# Designing a minibinder for a bacterial short-chain dehydrogenase/reductase

The surface covered by this binder lay near the C-terminus of a bacterial enzyme of the short-chain dehydrogenase/reductase family. It consisted of helices rich in leucine and isoleucine, bordered by a strand and loops carrying lysine, arginine and phenylalanine.

Target sequence: MKAASVQAKTALVTGCSSGIGRAIAFQLRHQGWHVYPTARSEHDLAHLRSHGFQALQLDVLDPSSIQDCVSSLARRCPSGIGALVNNAGIVIPGAVEDLSREDLSKQFEVNVFGLQELTNTLIPTLRHQGWGRIVHISSIFGVLTAPMVGGYCASKYALEALANAQRMELRGSGVALSLIEPGAIRSNLRSNAMKHLQNKLSTKHHFHSEYKQTLKKQTASNQQTGKRMQSPEIVARKVHHAIASNHPKRRYFVTSEAQLGAIASRALPDFLIDRLMQSITP

Starting binder sequence: GKEERRAAVVQNLVDTFESFLKKIVEKNGDTPDIRELNRELTIGFYRYLEKNADNDEFYDEDDDDYDDDL

Backbone model:
């Protein structure tokens, strides 16, 4: 899609303490952007600042934190805000029957409500500028569903729907919105998800054996799947394209495996998707 | 050129898909049911490729856009 040229190389990047967000912050700075990475904790902020970043505190669960972050960004960027990269997110795993209302609420507060509130807070500024880029780090699980991650899939499906609508609503504004859908990317997000799953072993569940098997396979996955996991820098290069190009894409599938998953979700009837997902998931 | 890059994207997808079908057989066995699954997956995959042959966003053409600053 054609978008107005970005007039200021400034970027807010959320969730930069590790993984994809950290890779985005370093890559965009390498490409000449003035990057404002965010983290929640003072420890992670200090670490980002020790690498020369002007890191901003942000907790997407806290509307006051969102307002403070946006106000600080506006003061630091008098020539305008070039890009918002929404990367902050969590995974709360488990069979859907084992996800409490609290689990689902937390999953959506971070991945959907907080992300969208931050985005909406910046929209008036971007529309007034007549240029700017919004990038959401989604997932292949925003277009394809799998067992044991249904709550996460639901949150990413919701993000995708909101992003599609907002992209259409931004038509003619000069502001572009892009989705990045990564597949298997090496990060701490998976390790933290396994900690939530281990907590489910303390109660009697229908899927208790499956939870134990999934936790055992974490080490075996590092031997096999870890070699096939893509580095977060591949995602960072796609983010750079989305904010720097005059022709950003609506969607970036990261890599051919993610694109293959998207093809399956669009091309196959449900009974084949069910068989496929059952044949490839532990 | 553009056409060579598109062909490379398609070939990479085809190679990834074929590797994936082999893994389904490896995990589940070469049974009549698995052969039928793989046949249906193949039909769906190639129909989708044909439907999207002229869709610019289907292909990974980011390399062309890296030169926008020229």
């Amino acid at each position: 899609m054609k978008a107005a040229s970005v007039q200021a190389k400034t970027a807010l990047v959320t969730g930069c303490s590790s993984g994809i967000g950290r890779a985005i912050a370093f890559q965009l700075r390498h490409q000449g952007w003035h990057v404002y990475p965010t983290a929640r904790s003072e420890h992670d902020l200090a670490h980002l600042r020790s690498h020369g970043f002007q890191a901003l505190q942000l907790d997407v669960l806290d509307p006051s934190s969102i307002q403070d972050c946006v106000s600080s960004l506006a003061r630091r960027c008098p020539s305008g805000i070039g890009a918002l990269v929404n990367n902050a997110g969590i995974v709360i795993p488990g069979a859907v029957e084992d996800l409490s209302r609290e689990d689902l609420s937390k999953q959506f507060e971070v991945n959907v409500f907080g992300l969208q509130e931050l985005t909406n807070t910046l929209i008036p500024t971007l529309r007034h500028q007549g240029w700017g880029r919004i990038v959401h780090i989604s997932s292949i699980f925003g277009v394809l569903t799998a067992p044991m991650v249904g709550g996460y899939c639901a949150s990413k499906y919701a993000l995708e729907a909101l992003a599609n609508a907002q992209r259409m609503e931004l038509r003619g504004s000069g502001v572009a919105l892009s989705l990045i859908e990564p597949g298997a990317i090496r990060s701490n997000l998976r390790s933290n998800a396994m900690k939530h799953l281990q907590n489910k072993l303390s109660t009697k569940h229908h899927f208790h054996s499956e939870y134990k098997q999934t936790l055992k396979k974490q080490t075996a996955s590092n031997q096999q799947t870890g070699k096939r996991m893509q580095s977060p820098e591949i995602v960072a290069r796609k983010v750079h394209h989305a904010i720097a190009s005059n022709h950003p894409k609506r969607r970036y599938f990261v890599t051919s495996e993610a694109q293959l998953g998207a093809i399956a979700s669009r091309a196959l009837p449900d009974f084949l998707i069910d068989r496929l997902m059952q044949s490839i998931t532990p | 050129g553009k056409e060579e890059r598109r062909a490379a994207v398609v070939q990479n997808l085809v190679d990834t898909f074929e590797s994936f079908l082999k893994k389904i057989v490896e995990k589940n066995g070469d049974t009549p049911d698995i052969r039928e699954l793989n046949r249906e997956l193949t039909i769906g995959f190639y129909r989708y490729l044909e439907k999207n042959a002229d869709n610019d966003e289907f292909y990974d053409e980011d390399d062309d856009d890296y030169d926008d600053d020229l």

A script chose the replacements, and each variant was ranked against the parent sequence, meaning the best design up to that step. All structures and effects on binding came from a computer model, with nothing measured experimentally. The binder had 70 residues, so positions up to 70 below are the binder's, and those above 200 are the target's.

1. Leu41Lys, in the binder's second helix, gave a far poorer predicted binder. The leucine had rested against the target's Leu268 and Leu276, and with lysine the model could not place the binder reliably. Burying a charge among hydrocarbon side chains is costly, which probably explained the result. The starting design remained the parent sequence.

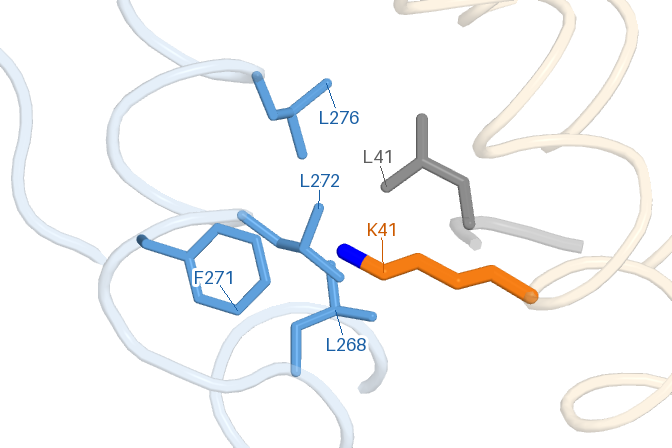
Leu41Lys laid onto the earlier pose, with the old side chain in gray, the new one in orange, and target residues Leu268, Phe271, Leu272 and Leu276 in blue. In every panel, a dashed line is a polar contact in that particular model; the text counts only contacts that most of the models share.

2. Thr16Ala, Leu37Met, Gly44Tyr and Asp60Trp, spread over all three helices, made the design far more likely to bind, by the model. Tyr44 reached Leu268, Pro269 and Leu272, where glycine had offered almost nothing. Trp60 exchanged salt bridges with Lys238 and Lys249 for contact with Phe253 and Gln259. Ala16 gave up a hydrogen bond to Ser256, while Met37 stayed against Arg275. The new rings plausibly buried more nonpolar surface, although no replacement could be credited alone. All four were carried forward.

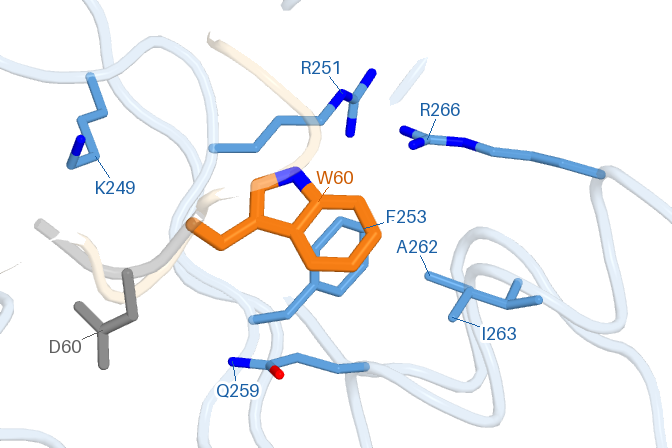
Asp60Trp among target residues including Lys249, Phe253, Gln259 and Ile263.

3. Glu40Leu in the second helix and Asp64His in the tail loop produced a better predicted binder. Leu40 lost glutamate's salt bridge to Arg275 but kept Leu272 and added Phe271, a natural pair of neighbors for a nonpolar side chain. Position 64 had no lasting contact before or after, though nearby Asp63 gained a salt bridge to Lys238, so either region may have contributed. Both replacements joined the parent sequence.

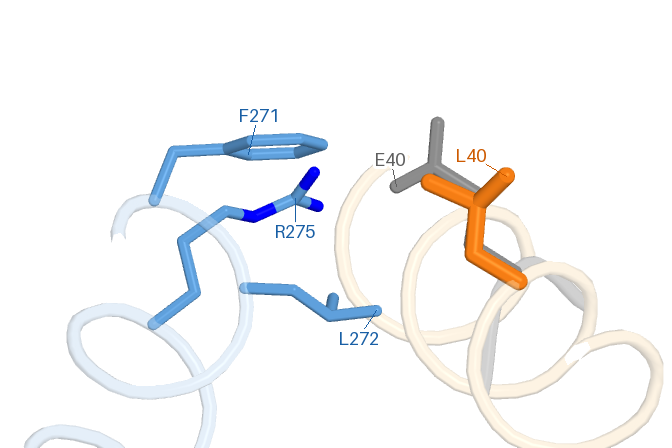
Glu40Leu beside the target's Phe271, Leu272 and Arg275.

4. With Trp60Tyr in the third helix, the model judged binding less likely. In the parent sequence, tryptophan lay against Phe253, Gln259, Ala262 and Ile263, with a backbone hydrogen bond to Lys249. Tyrosine held none of these contacts, suggesting that its smaller ring could not span the patch. Trp60 stayed.

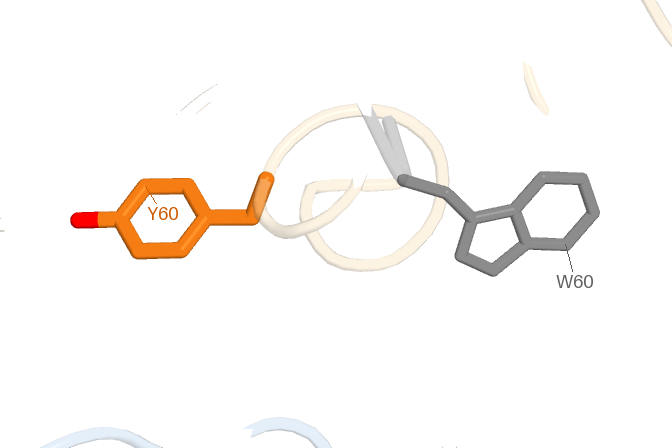
Trp60Tyr, with the old binder laid onto the new pose and no target residue near enough to draw.

5. Tyr48Ile in the second helix and Glu57Asp in the third yielded a much poorer predicted binder. Isoleucine still met Ile263 and Ala267 but no longer reached Arg266, to which tyrosine had hydrogen-bonded. Aspartate, one carbon shorter than glutamate, lost the salt bridge to Arg250 despite having the same charge. The two effects could not be separated, and neither replacement was kept.

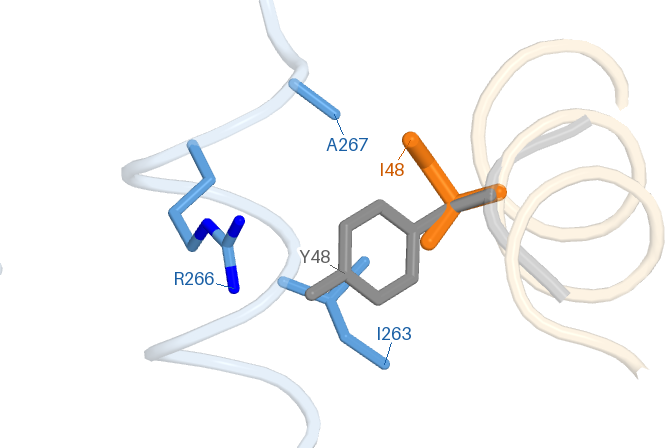
Tyr48Ile facing target residues Ile263, Arg266 and Ala267.

6. Asp33Asn, Tyr59Leu, Asp62Asn and Asp63Lys together left the design less likely to bind, by the model. Position 33 kept its backbone hydrogen bond to Arg275, but positions 59 and 62 in the third helix lost theirs to Lys249. In the tail, Asp63 had formed salt bridges with Lys238 and Lys249, whereas lysine found no stable partner. Removing negative charge beside these target lysines may have contributed. The parent sequence was unchanged.

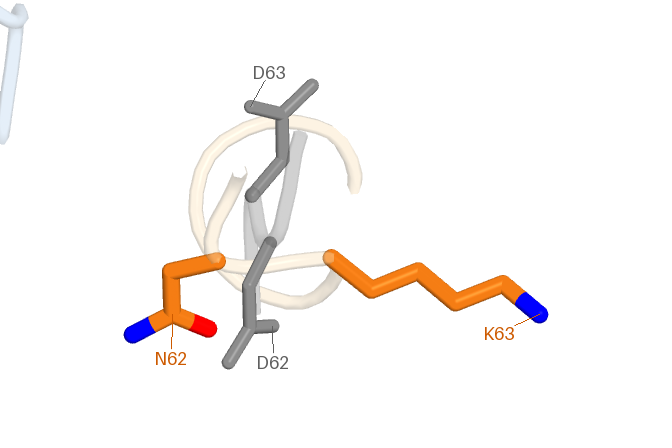
Asp63Lys and Asp62Asn, with the old binder overlaid on the new pose and no target residue within drawing range.

7. Pairing Asn28His in the first helix with Met37Asp in the second made the predicted binder far poorer. His28 stayed beside Ser279 but lost the hydrogen bond to its backbone. Asp37 formed a salt bridge with Arg275 in place of methionine's contacts with Arg275 and Ser279, while Ile24 parted from Ile280 and Leu40 from Leu272. The new charge pair apparently could not make up for the looser fit, and the variant was dropped.

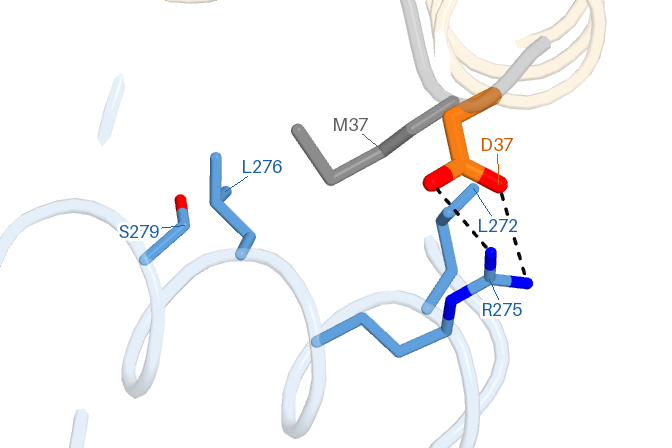
Met37Asp with the target's Leu272, Arg275, Leu276 and Ser279.

8. Tyr44Leu came with Glu57Tyr, Trp60Gln and Glu61Asn, and the model rated the design much less likely to bind. Leu44 retained only Leu268, Tyr57 lost the bridge to Arg250, and Gln60 kept just its backbone hydrogen bond. Asn61 traded a salt bridge with Lys238 for a hydrogen bond to the backbone of Phe253. Lost aromatic coverage and lost charge pairs were both plausible causes. None of the four was retained.

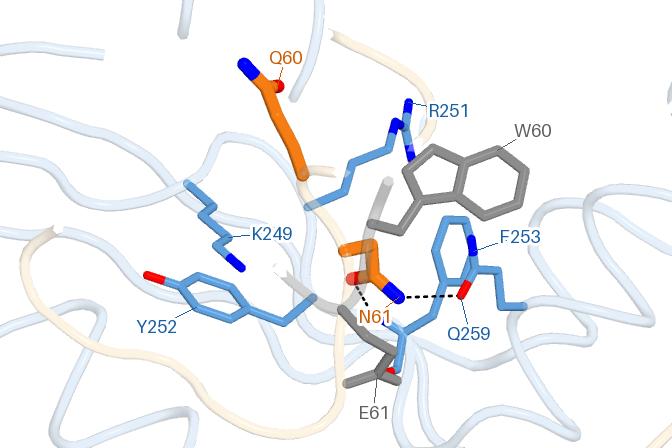
Glu61Asn and Trp60Gln near target residues Lys249, Phe253 and Gln259, with the old binder laid onto the new pose.

9. Trp60Asp alone resulted in a far poorer predicted binder. Aspartate only grazed Lys238 and Lys249 and left the patch around Phe253. The binder also shifted, drawing Phe20 and Ile24 away from Ile280. Because this step restored the starting residue, it isolated the value of tryptophan in this parent sequence, where bulk seemed to matter more than charge. Trp60 was kept.

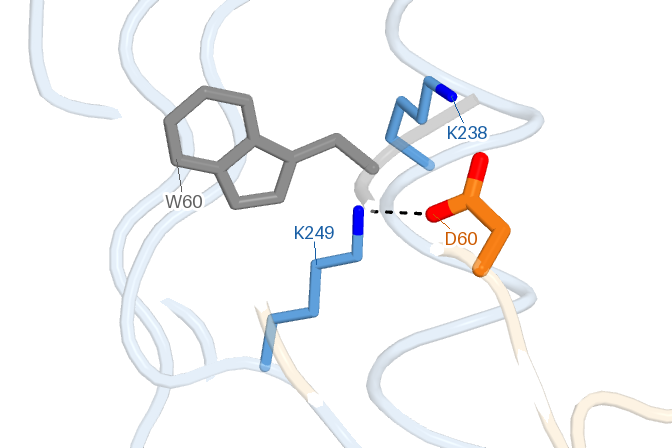
Trp60Asp by the target's Lys238 and Lys249, with the old binder superimposed on the new pose.

10. After Ile24Thr in the first helix, binding was far less likely, by the model. Isoleucine had nestled against the target's Ile280, and the threonine variant had no dependable predicted placement. A smaller, polar side chain probably suited that hydrophobic contact badly. Ile24 remained.

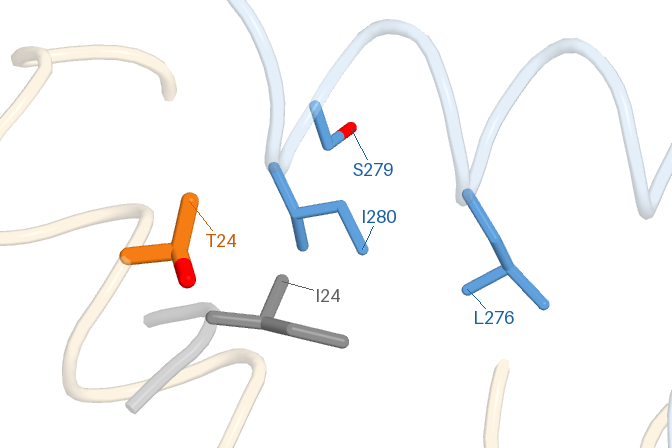
Ile24Thr with target residues Leu276, Ser279 and Ile280.

11. Asp62Phe, in the third helix, made a better predicted binder. Aspartate had supplied a backbone hydrogen bond to Lys249. Phenylalanine instead settled against Phe253, Gln259 and Ile263, its backbone bonding to Gln259. The binder shifted, bringing Trp60 to His247 and both Ala16 and Phe20 to Leu260. Phe62 thus took over much of tryptophan's former patch, and the added burial likely outweighed the loss of Asp63's salt bridge to Lys238. This variant became the parent sequence.

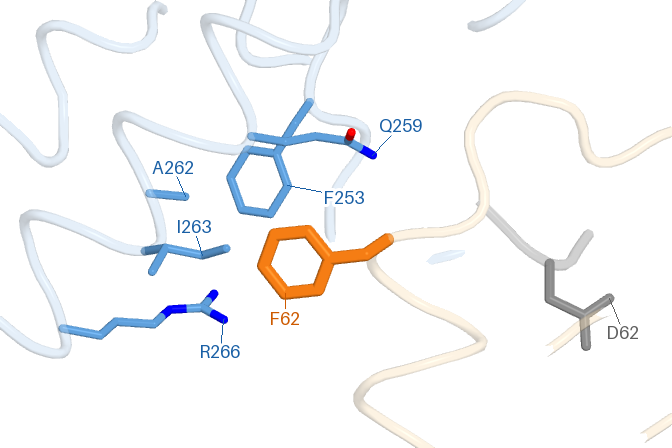
Asp62Phe among target residues including Phe253, Gln259 and Ile263, with the old binder laid onto the new pose.

12. Asn28His and His64Tyr left the design about as likely to bind as before, by the model. This time His28 preserved the hydrogen bond to Ser279, hinting that Met37Asp had been the greater problem in step 7, although the parent sequence differed. In the tail, Tyr64 exchanged contact with Gln259 for contact with Lys238, Val254 and Thr255, seemingly an even trade. Neither was adopted.

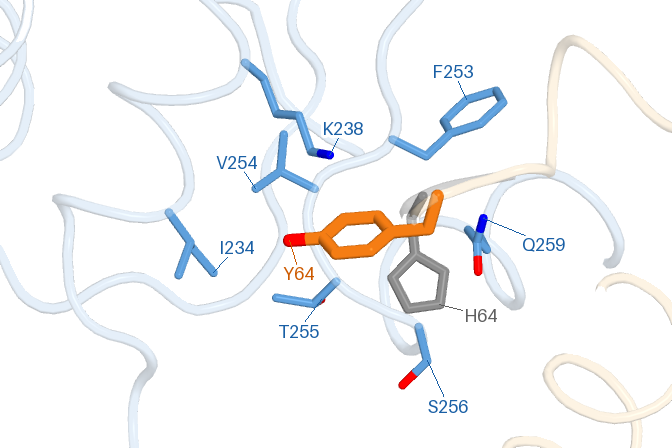
His64Tyr near the target's Lys238, Val254, Thr255 and Gln259.

13. Lys27Gln, in the first helix, gave an essentially equivalent predicted binder. Lysine had lain along Ile280 and hydrogen-bonded to the backbone of Thr281, while glutamine merely brushed the target. Those contacts at the rim appeared to add little. The parent sequence kept Lys27.

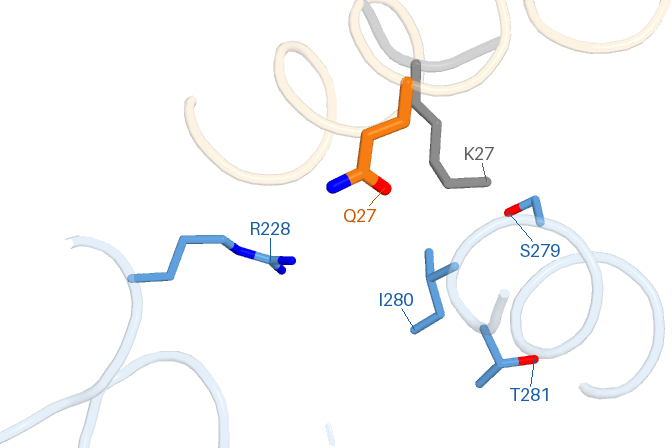
Lys27Gln with target residues Arg228, Ser279, Ile280 and Thr281.

14. Ala16Leu, Phe17Ile, Phe20Ile and Asn28Leu, all in the first helix, made binding much less likely in the model. Leu16 added contacts with Ser256 and Glu257, and Ile17 still met Leu260. However, Ile20 fell short of Leu276 and Ile280, which phenylalanine had reached, and Leu28 lost the hydrogen bond to Ser279. The binder shifted, and Ile24 left Ile280. Shape may therefore have mattered as well as hydrophobicity. The set was discarded.

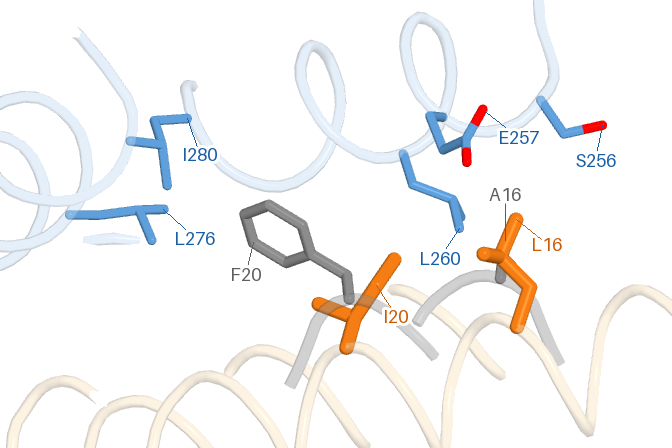
Ala16Leu and Phe20Ile opposite the target's Ser256, Glu257, Leu260, Leu276 and Ile280.

15. With Tyr48His and Asp63Ser, the predicted binder was neither clearly better nor poorer. Histidine held Ile263 and Ala267 without reaching Arg266, suggesting that tyrosine's hydrogen bond was dispensable. By now position 63 engaged Lys249 only through its backbone, which serine could do equally well. The parent sequence stood.

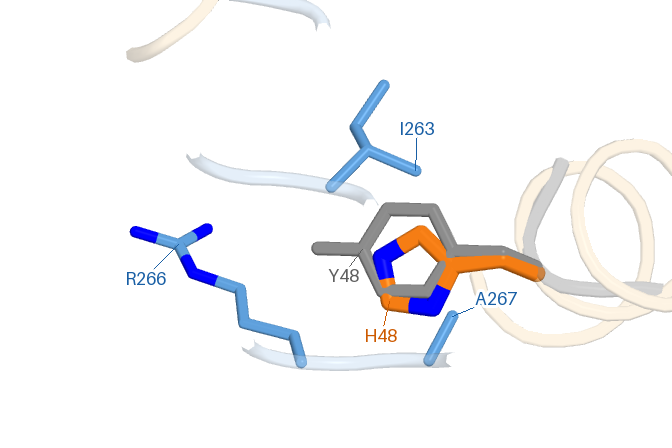
Tyr48His beside target residues Ile263, Arg266 and Ala267.

16. Tyr48Leu on its own produced a poorer predicted binder. Like histidine, leucine kept Ile263 and Ala267 and lost Arg266, so the contacts did not explain the different outcomes. A flat ring may simply have fitted better than a branched side chain, an idea consistent with step 5. Tyr48 was retained.

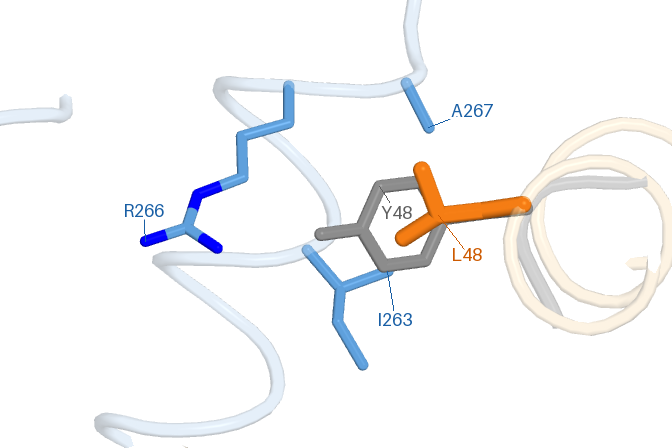
Tyr48Leu with the target's Ile263, Arg266 and Ala267.

17. Combining Ala16Val, Lys27Ile, Tyr48Asp and Asp68His made the design far less likely to bind, by the model. Asp48 formed a salt bridge with Arg266 but abandoned Ile263 and Ala267, and Glu61 lost its own bridge to that arginine. Val16 added Ser256, Ile27 moved to Ser279, and position 68 in the tail still had no lasting contact. Losing the ring at position 48 was a reasonable suspect, though it was not isolated here. The variant was set aside.

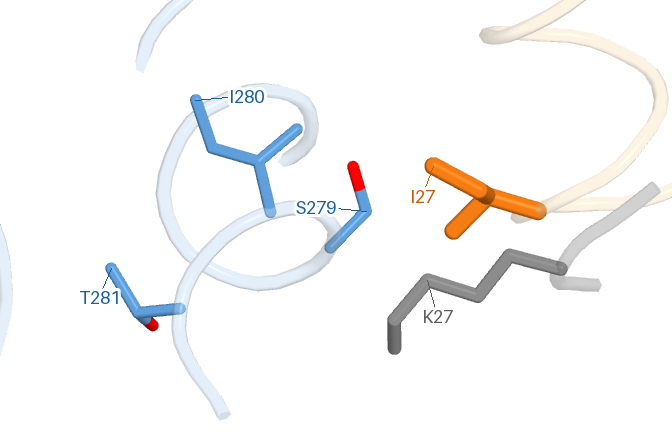
Lys27Ile near target residues Ser279, Ile280 and Thr281.

The best design overall came from step 11 and was a far better predicted binder than the start. It carried Thr16Ala, Leu37Met, Glu40Leu, Gly44Tyr, Asp60Trp, Asp62Phe and Asp64His, and its interface was modelled with confidence.

Final sequence: GKEERRAAVVQNLVDAFESFLKKIVEKNGDTPDIREMNRLLTIYFYRYLEKNADNDEFYWEFDHDYDDDL

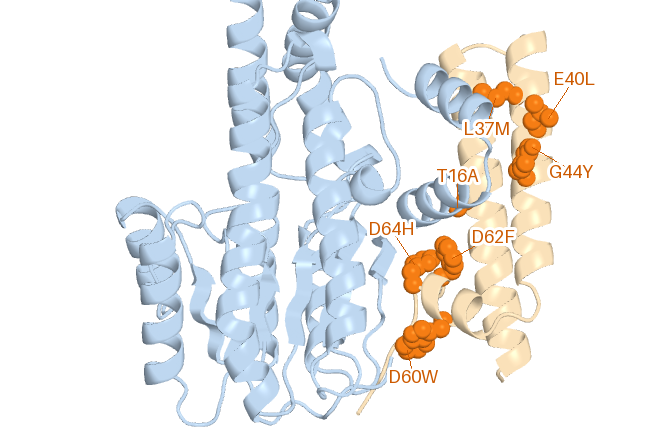
The whole final complex, with the target in pale blue, the binder in pale orange, and side chains that differ from the start as orange spheres.

For this target, the predictions favored a continuous nonpolar face on the binder. Ile24 against Ile280 and Leu41 among Leu268, Leu272 and Leu276 had direct support from single replacements. Phe20, Met37, Leu40 and Tyr44 extended that face, although they were tested only in groups. The predictions also favored rings: tyrosine or perhaps histidine at 48 over Ile263 and Ala267, tryptophan at 60, and phenylalanine at 62 against Phe253, Gln259 and Ile263.

At the rim, Glu57 and Glu61 paired with Arg250 and Arg266, though their individual worth was untested, while positions 27, 28, 63 and 64 tolerated some variation. The changes to avoid, by the model, were polar or charged residues on the hydrophobic face, smaller side chains at 60, and branched ones at 48. Variants that traded nonpolar contact for a new salt bridge were also predicted to fare badly.